User: How does a nanobody grip a surface where greasy side chains, which favor burial, lie beside charged ones, which need water or a partner? That is the problem at this site on a methyltransferase type 11 domain-containing protein from Valsaceae.

The target sequence is: MANSRYVVEDSEEEWNHELPFDYIHLRLMFSCFSSYKSMVKKAFEHLRPGGWVEYQEFSLEVLGVDEYSQAALRDDPTAYQGWMNLMREGSLKLGRDIDVTPKLKDWLTEAGFVDVVEKRILVPISAWSSDPLEQELGRLHQENLYNAVEAVIKMFYAAGMTQEEVQKYIADYRNNLYDPRLKIYHPWVVVYGRKPYPGEGGNVQSETECGTEANGAKD

The starting nanobody is: QVKLEESGGGLVQAGGSLRLSCAASGRDFFFYGAGWFRQTPGKERELVAAIFILFGAIHYADSVKGRFTISRDNAKSTVYLQMNSLKPEDTAVYYCAARGLFVPKAYWGPGTQVTVSS

Here is the predicted structure of the unmutated complex.
Amino acid sequence: MANSRYVVEDSEEEWNHELPFDYIHLRLMFSCFSSYKSMVKKAFEHLRPGGWVEYQEFSLEVLGVDEYSQAALRDDPTAYQGWMNLMREGSLKLGRDIDVTPKLKDWLTEAGFVDVVEKRILVPISAWSSDPLEQELGRLHQENLYNAVEAVIKMFYAAGMTQEEVQKYIADYRNNLYDPRLKIYHPWVVVYGRKPYPGEGGNVQSETECGTEANGAKD
Amino acid sequence: QVKLEESGGGLVQAGGSLRLSCAASGRDFFFYGAGWFRQTPGKERELVAAIFILFGAIHYADSVKGRFTISRDNAKSTVYLQMNSLKPEDTAVYYCAARGLFVPKAYWGPGTQVTVSS
């Protein structure tokens, strides 16, 4: 019997499939969801028992690997942490919080997923690493970051910046991307979980005097 | 521990094809990247192709673009390099490298010789 796999890259597409999925993969949520929690619930509903969901997102937290880089992230608003802060500020003013990675594990658990695992992959923002594979990933990501800043300028405007300020910021940000002294990781967060089989794991709480009596109503 | 082993090297005429395989022993779901490097005597090891689990990124050295294809089979914990239209300049020892999520440096295979005769 063939397994089915579904990749959802737009959370607002209608989910009208007749059969449950074996696996749902969600990736690159730079476009904001109106409710990320509801997407987790929808994935749970559309998975067959024993099926898996996986989310992949960049963290808004960035990490400097040495003292120079940590100081830049702290003190220079055009170092990469400042871009992440402006993006979040803008997204909040547009009615969405894009800082979802800290919440994904809890959201999966609340939706009923089990065997929930969170992994963090440290992606360099440039080719600063001496590890050959990490260096190449950093080179590729640097090109992505160079181009991506223009795709998110709405969030800078929403954060209160003028057009002149945005253009100046983008130029300074791009110069910092190519500063060889800046050694920065951009964490990529992977969270996945499994839909339990009927009766798995959930019966303990439902059988203790029934959770209805534990709801605190004294009669 | 992860161990890497290359296979598929050998002697081939110019214009021919070879497919290299790099198999990881044991099961490792969390490779974040893998690549093929090559080295000729007296030169430094150079990147040929890399494939990353992150956003499906693939990179090729300019000298092999359009001729080589890197791919991955996660179920088999194996990375492939399909080498077409081979040239004598492609003669080298080819090394597989892979990096796991929790390991600070790459694992390397022992290498496999590719020799392209004119």

Expert: The site spans helical residues, including the target's Leu133, Glu134 and Leu137, the nearby loop residue Asp131, and strands bearing Lys119 and Ile121. All structures and binding effects here come from computation, not measurement. Numbering is sequential along each chain, without an antibody scheme. Each variant is compared with the incumbent, the best design so far.

User: Should the variant with leucine in place of the binder's Arg99, in CDR3, bind worse than the incumbent?

Expert: Yes, it is predicted to bind far worse. Arg99 forms salt bridges with the target's Asp131 and Glu134. Leucine cannot pair with these acids, which may be why the variant has no reliable modelled pose.

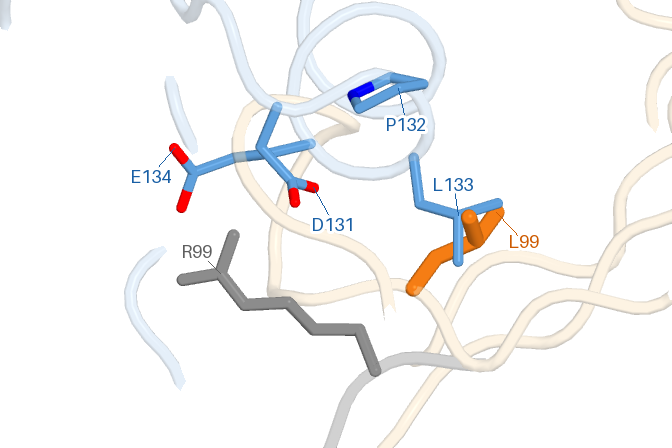
Leucine (orange) in place of Arg99 (gray), overlaid on the earlier pose near target Asp131 and Glu134, with target residues in blue. Only one of the repeated predictions is pictured each time, with dashes for its possible hydrogen bonds; the discussion ignores those that don't recur across predictions.

User: Up, down or flat: binding with arginine in place of Gly35, in CDR1?

Expert: Sharply down, by prediction. Gly35 only grazes the target's Leu133, and with arginine no convincing pose emerges. There is probably too little room for a long side chain.

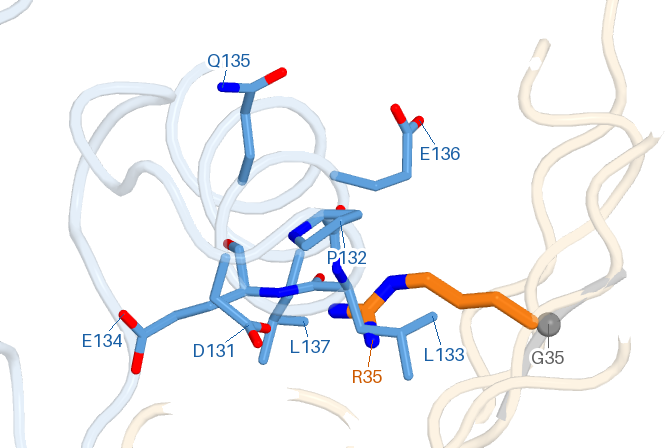
Arginine in place of Gly35, overlaid on the earlier pose near target Leu133 and Glu134.

User: Would serine in place of Ala106, in CDR3, make binding worse or better?

Expert: Better, in the prediction. Ala106 hydrogen-bonds to the target's Asp131 through its backbone; serine also bonds to that acid, and its hydroxyl plausibly suits a carboxylate neighbor. The pose shifts, bringing the binder's Tyr32 onto target Val123, and moving the binder's Phe52 from target Leu133 and Glu136 to Val123 and His141. This variant becomes the incumbent.

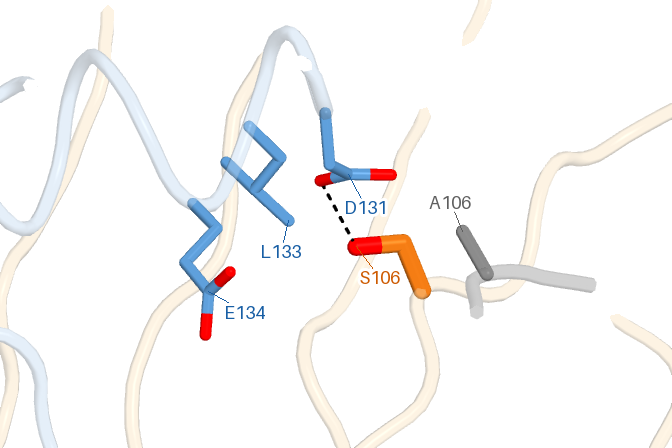
Serine in place of Ala106, with target Asp131, Leu133 and Glu134.

User: How does alanine in place of Gly35 change affinity?

Expert: It probably lowers the computed affinity. Alanine makes no more of the target's Leu133 than glycine does, while the binder shifts and its framework Phe37 loses that leucine. Together with the arginine result, this suggests that even a methyl group crowds the position.

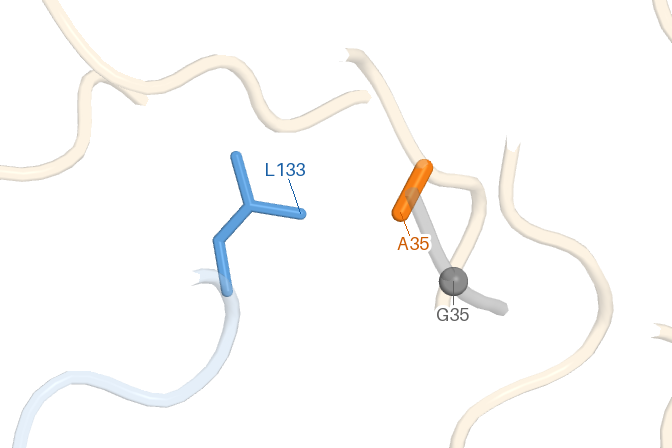
Alanine in place of Gly35, beside target Leu133.

User: Should asparagine in place of Tyr32, in CDR1, weaken binding?

Expert: Yes, weaker binding is expected. Tyrosine lies against the target's Ile121, Val123 and Leu137, whereas asparagine just brushes Ile121, and the pose moves. A small amide seems a poor substitute for a ring on this greasy patch.

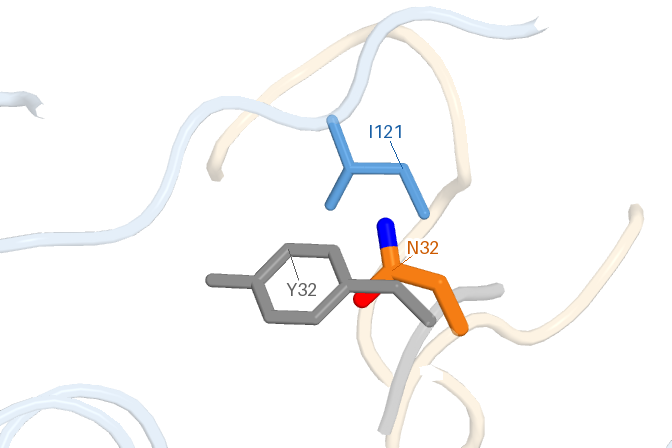
Asparagine in place of Tyr32 near target Ile121, with the old binder overlaid on the new pose.

User: Is binding up, down or flat with glycine in place of Ala57, in CDR2?

Expert: Down, as modelled. Alanine's methyl rests on the target's Leu140, which glycine scarcely reaches. The binder also shifts, and its Arg99 loses the salt bridge to target Asp131. That small hydrophobic contact may help seat the loop.

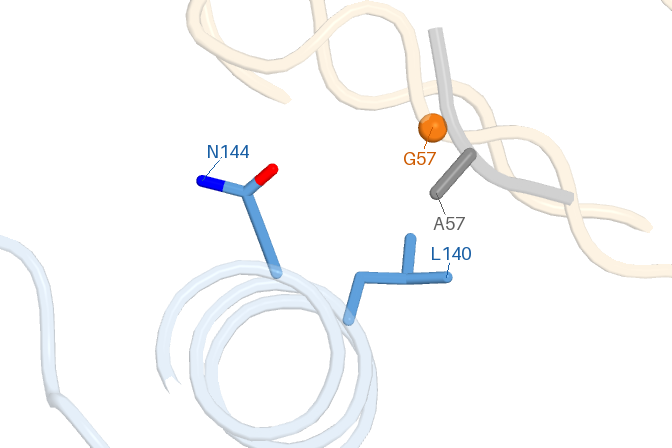
Glycine in place of Ala57, with target Leu140 and Asn144.

User: Would lysine in place of Leu101, in CDR3, hurt or help?

Expert: It is predicted to help. Leucine packs against the target's Ile121, and lysine hardly meets it, so the local contacts do not explain the gain. Elsewhere, the binder's Phe30 gains target Gln56 and Ile121, while its Trp108 loses target Pro132. The incumbent now carries Ser106 and Lys101.

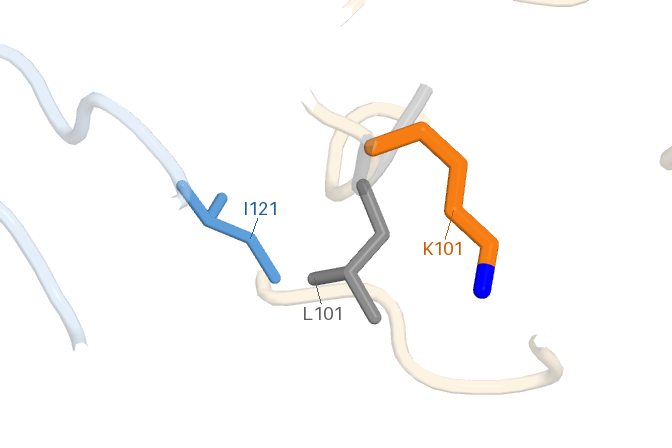
Lysine in place of Leu101, beside target Ile121.

User: What does tyrosine in place of Ala97, in CDR3, do to affinity?

Expert: It lowers the predicted affinity greatly. Alanine only skims the target's Leu133; tyrosine presses on Pro132 and Leu133 and hydrogen-bonds to Asp131. But the pose shifts, and the binder's Phe30 and Tyr32 lose contacts on the target's strands. The ring may act as a wedge, costing more than its new contacts repay.

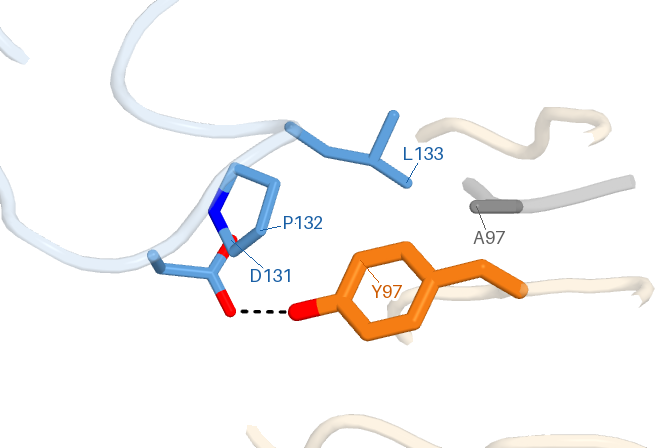
Tyrosine in place of Ala97, with target Asp131, Pro132 and Leu133.

User: Should methionine in place of Ala34, in CDR1, leave binding worse?

Expert: Yes, far worse by prediction. Alanine lightly touches the target's Leu133 and Leu137, and methionine, despite its length, only grazes Leu133. The binder shifts and its Tyr32 leaves target Val123, suggesting that the extra bulk is hard to accommodate.

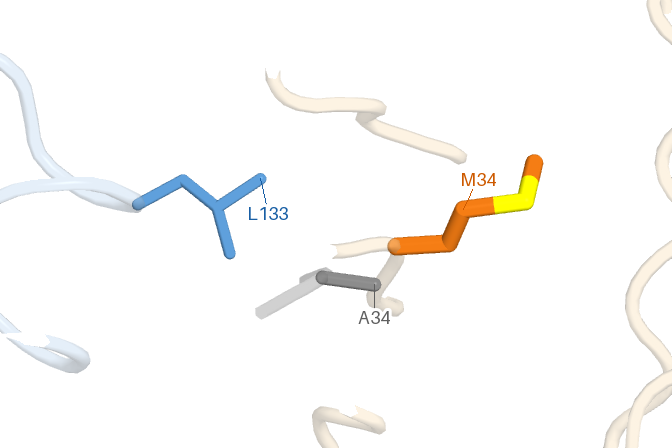
Methionine in place of Ala34, beside target Leu133.

User: And with threonine in place of Ala34: up, down or flat?

Expert: Steeply down, as computed. Threonine likewise keeps only a faint touch on the target's Leu133, and in the shifted pose the binder's Arg99 no longer packs against target Glu134. The replacements differ in shape and polarity but are both larger than alanine, so size is the likely problem.

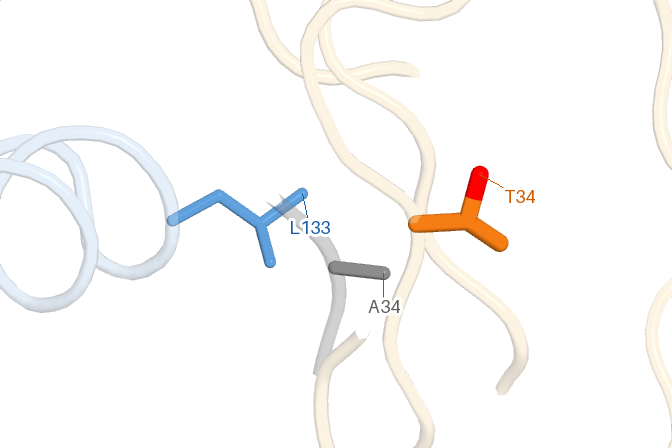
Threonine in place of Ala34, beside target Leu133.

User: On the present incumbent, would leucine in place of Arg99 be worse or better?

Expert: Worse, the prediction says. Here arginine lies along the target's Leu133, Glu134 and Leu137 and forms a salt bridge with Glu134. Leucine has a modelled pose this time, though a shifted one, and keeps only the packing against Glu134. Both charge and reach appear to matter.

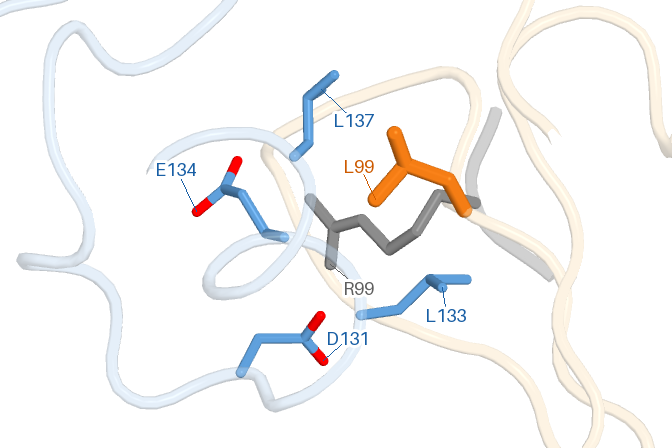
Leucine in place of Arg99 near target Leu133, Glu134 and Leu137, with the old binder overlaid on the new pose.

User: How does tyrosine in place of Arg99 affect affinity?

Expert: It is expected to lower it. Tyrosine covers the same target residues as arginine, adds Ile121, and hydrogen-bonds to Glu134 and the Leu122 backbone. Yet the salt bridge is gone and the pose moves. Since leucine also falls short, the positive charge is probably what neither can replace.

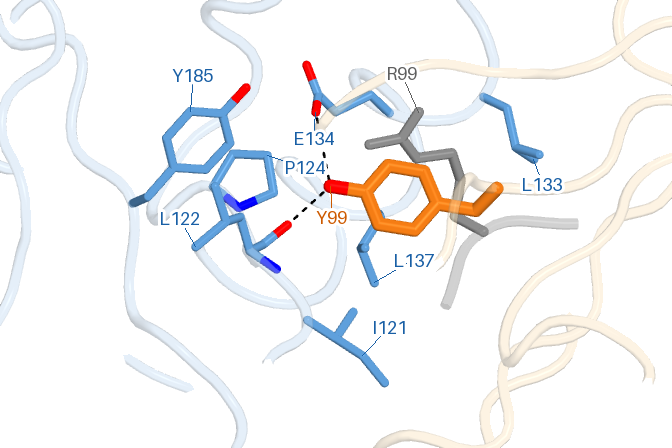
Tyrosine in place of Arg99, with target Ile121, Leu122, Leu133, Glu134 and Leu137.

User: Should the variant with aspartate in place of Phe30, in CDR1, bind worse?

Expert: No, it is predicted to bind better. Phenylalanine contacts the target's Gln56, Ile121, Trp188 and Val190, while aspartate has no lasting target contact. However, the binder's Phe102 gains target Val190, and its Ala97 and Trp108 regain target Leu133 and Pro132. Removing the ring may let CDR3 settle better. Asp30 joins Ser106 and Lys101 in the incumbent.

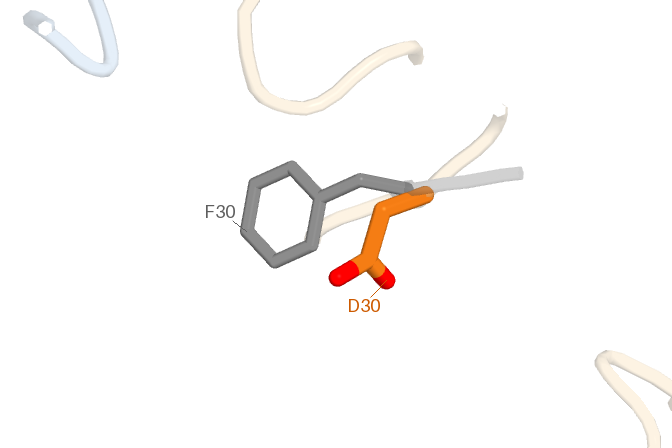
Aspartate in place of Phe30, with the old binder overlaid on the new pose and no target residue near enough to draw.

User: Does binding go up, go down or stay flat with glutamate in place of Phe102, in CDR3?

Expert: It goes down in the prediction. Phenylalanine packs against the target's Lys119, Ile121 and Val190. Glutamate forms a salt bridge with Lys119 but gives up the hydrophobic pair, and the binder's Arg99 loses its bridge to target Asp131. The new ion pair apparently cannot repay those losses.

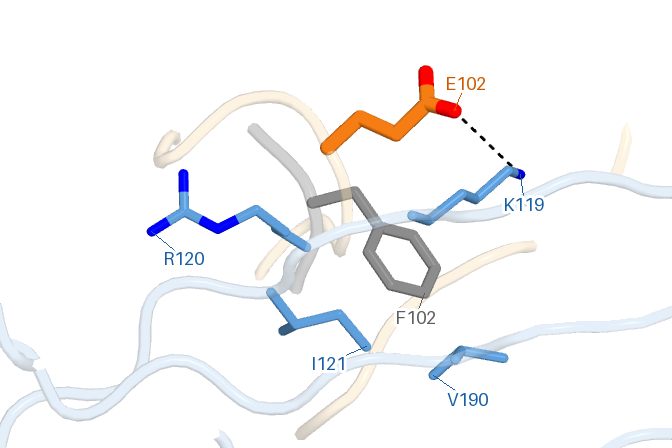
Glutamate in place of Phe102, with target Lys119, Ile121 and Val190.

User: Would histidine in place of Tyr32 make things worse or better?

Expert: Neither, as modelled, so Tyr32 stays. Histidine still packs against the target's Ile121, but lacks tyrosine's contacts with Val123 and Leu137 and its hydrogen bond to the Leu122 backbone. Given the asparagine result, a ring seated on Ile121 may be what matters most.

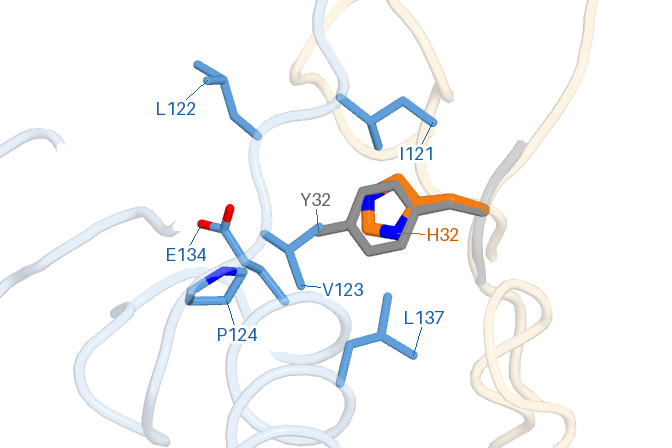
Histidine in place of Tyr32, with target Ile121, Leu122, Val123 and Leu137.

User: How does aspartate in place of Val103, in CDR3, change affinity?

Expert: The predicted affinity is about the same, and Val103 stays. Neither side chain holds a steady contact with the target, so the charge can probably remain in water. The binder's Arg99 loses its packing against target Leu133, with no evident cost.

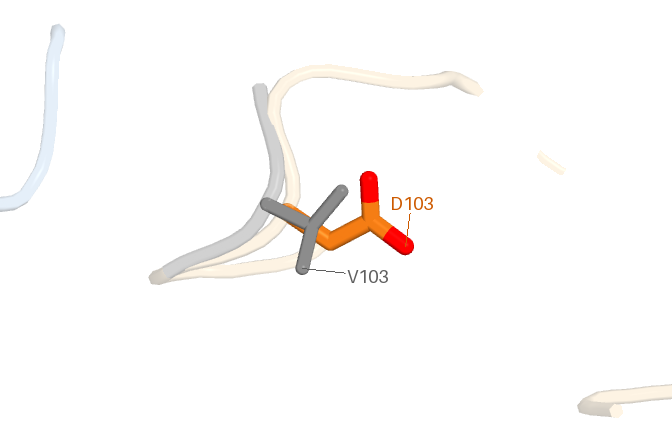
Aspartate in place of Val103, with no target residue near enough to draw.

User: Should alanine in place of Leu54, in CDR2, reduce binding?

Expert: Yes, a reduction is predicted. Both residues contact the target's Trp188 and hydrogen-bond through their backbone to its Arg27, so their partners alone do not explain it. Alanine presumably buries less surface, and the binder's Arg99 also loses its salt bridge to target Asp131.

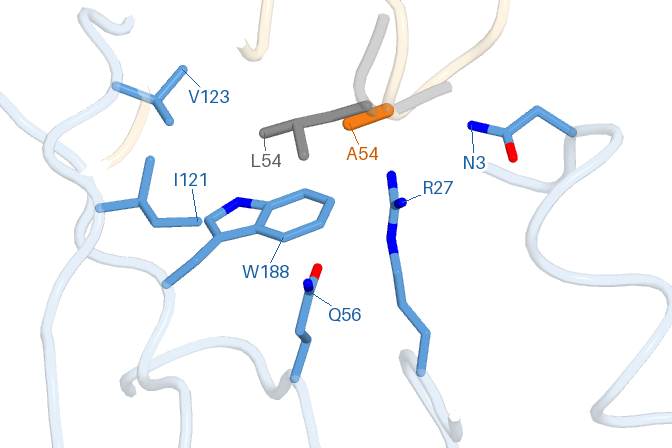
Alanine in place of Leu54, with target Arg27 and Trp188.

User: Up, down or flat for isoleucine in place of Gly33, in CDR1?

Expert: Down, as computed. Isoleucine turns glycine's glancing contact with the target's Leu133 and Leu137 into real packing. But the pose shifts, pulling the binder's Tyr32 off target Val123 and its Phe52 off target Val123 and His141. Added bulk here seems to unseat the aromatic residues.

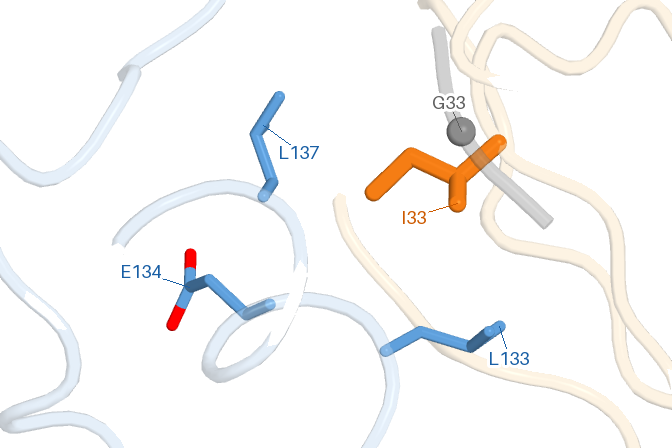
Isoleucine in place of Gly33, with target Leu133, Glu134 and Leu137.

User: Which design comes out best overall?

Expert: The one with serine in place of Ala106, lysine in place of Leu101 and aspartate in place of Phe30. It is predicted to bind far better than the start, with a confidently modelled interface.

Its sequence is: QVKLEESGGGLVQAGGSLRLSCAASGRDFDFYGAGWFRQTPGKERELVAAIFILFGAIHYADSVKGRFTISRDNAKSTVYLQMNSLKPEDTAVYYCAARGKFVPKSYWGPGTQVTVSS

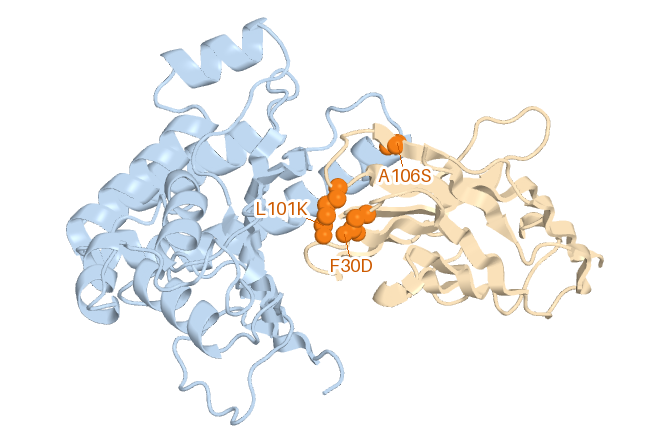
The final complex, with the target pale blue, the binder pale orange and the side chains that differ from the start as orange spheres.

User: What does this target want from a binder?

Expert: The predictions favor arginine at binder position 99, paired with the target's Asp131 and Glu134, and serine at 106 bonding to Asp131. Over the target's strands they favor a ring at binder position 32 on Ile121, phenylalanine at 102 across Lys119, Ile121 and Val190, and leucine at 54 against Trp188. Alanine at binder position 57 usefully covers target Leu140. The binder's Phe37, Leu47, Phe52, Phe55, His59 and Trp108 also pack against the helical face, though no variant tests them.

Aspartate at binder position 30 and lysine at 101 are preferred to the original hydrophobic residues, and 103 tolerates a negative charge. The predictions argue against enlarging the binder's Gly33, Ala34, Gly35 or Ala97, which all face target Leu133, against removing the charge at 99, and against trading the packing at 102 for a salt bridge.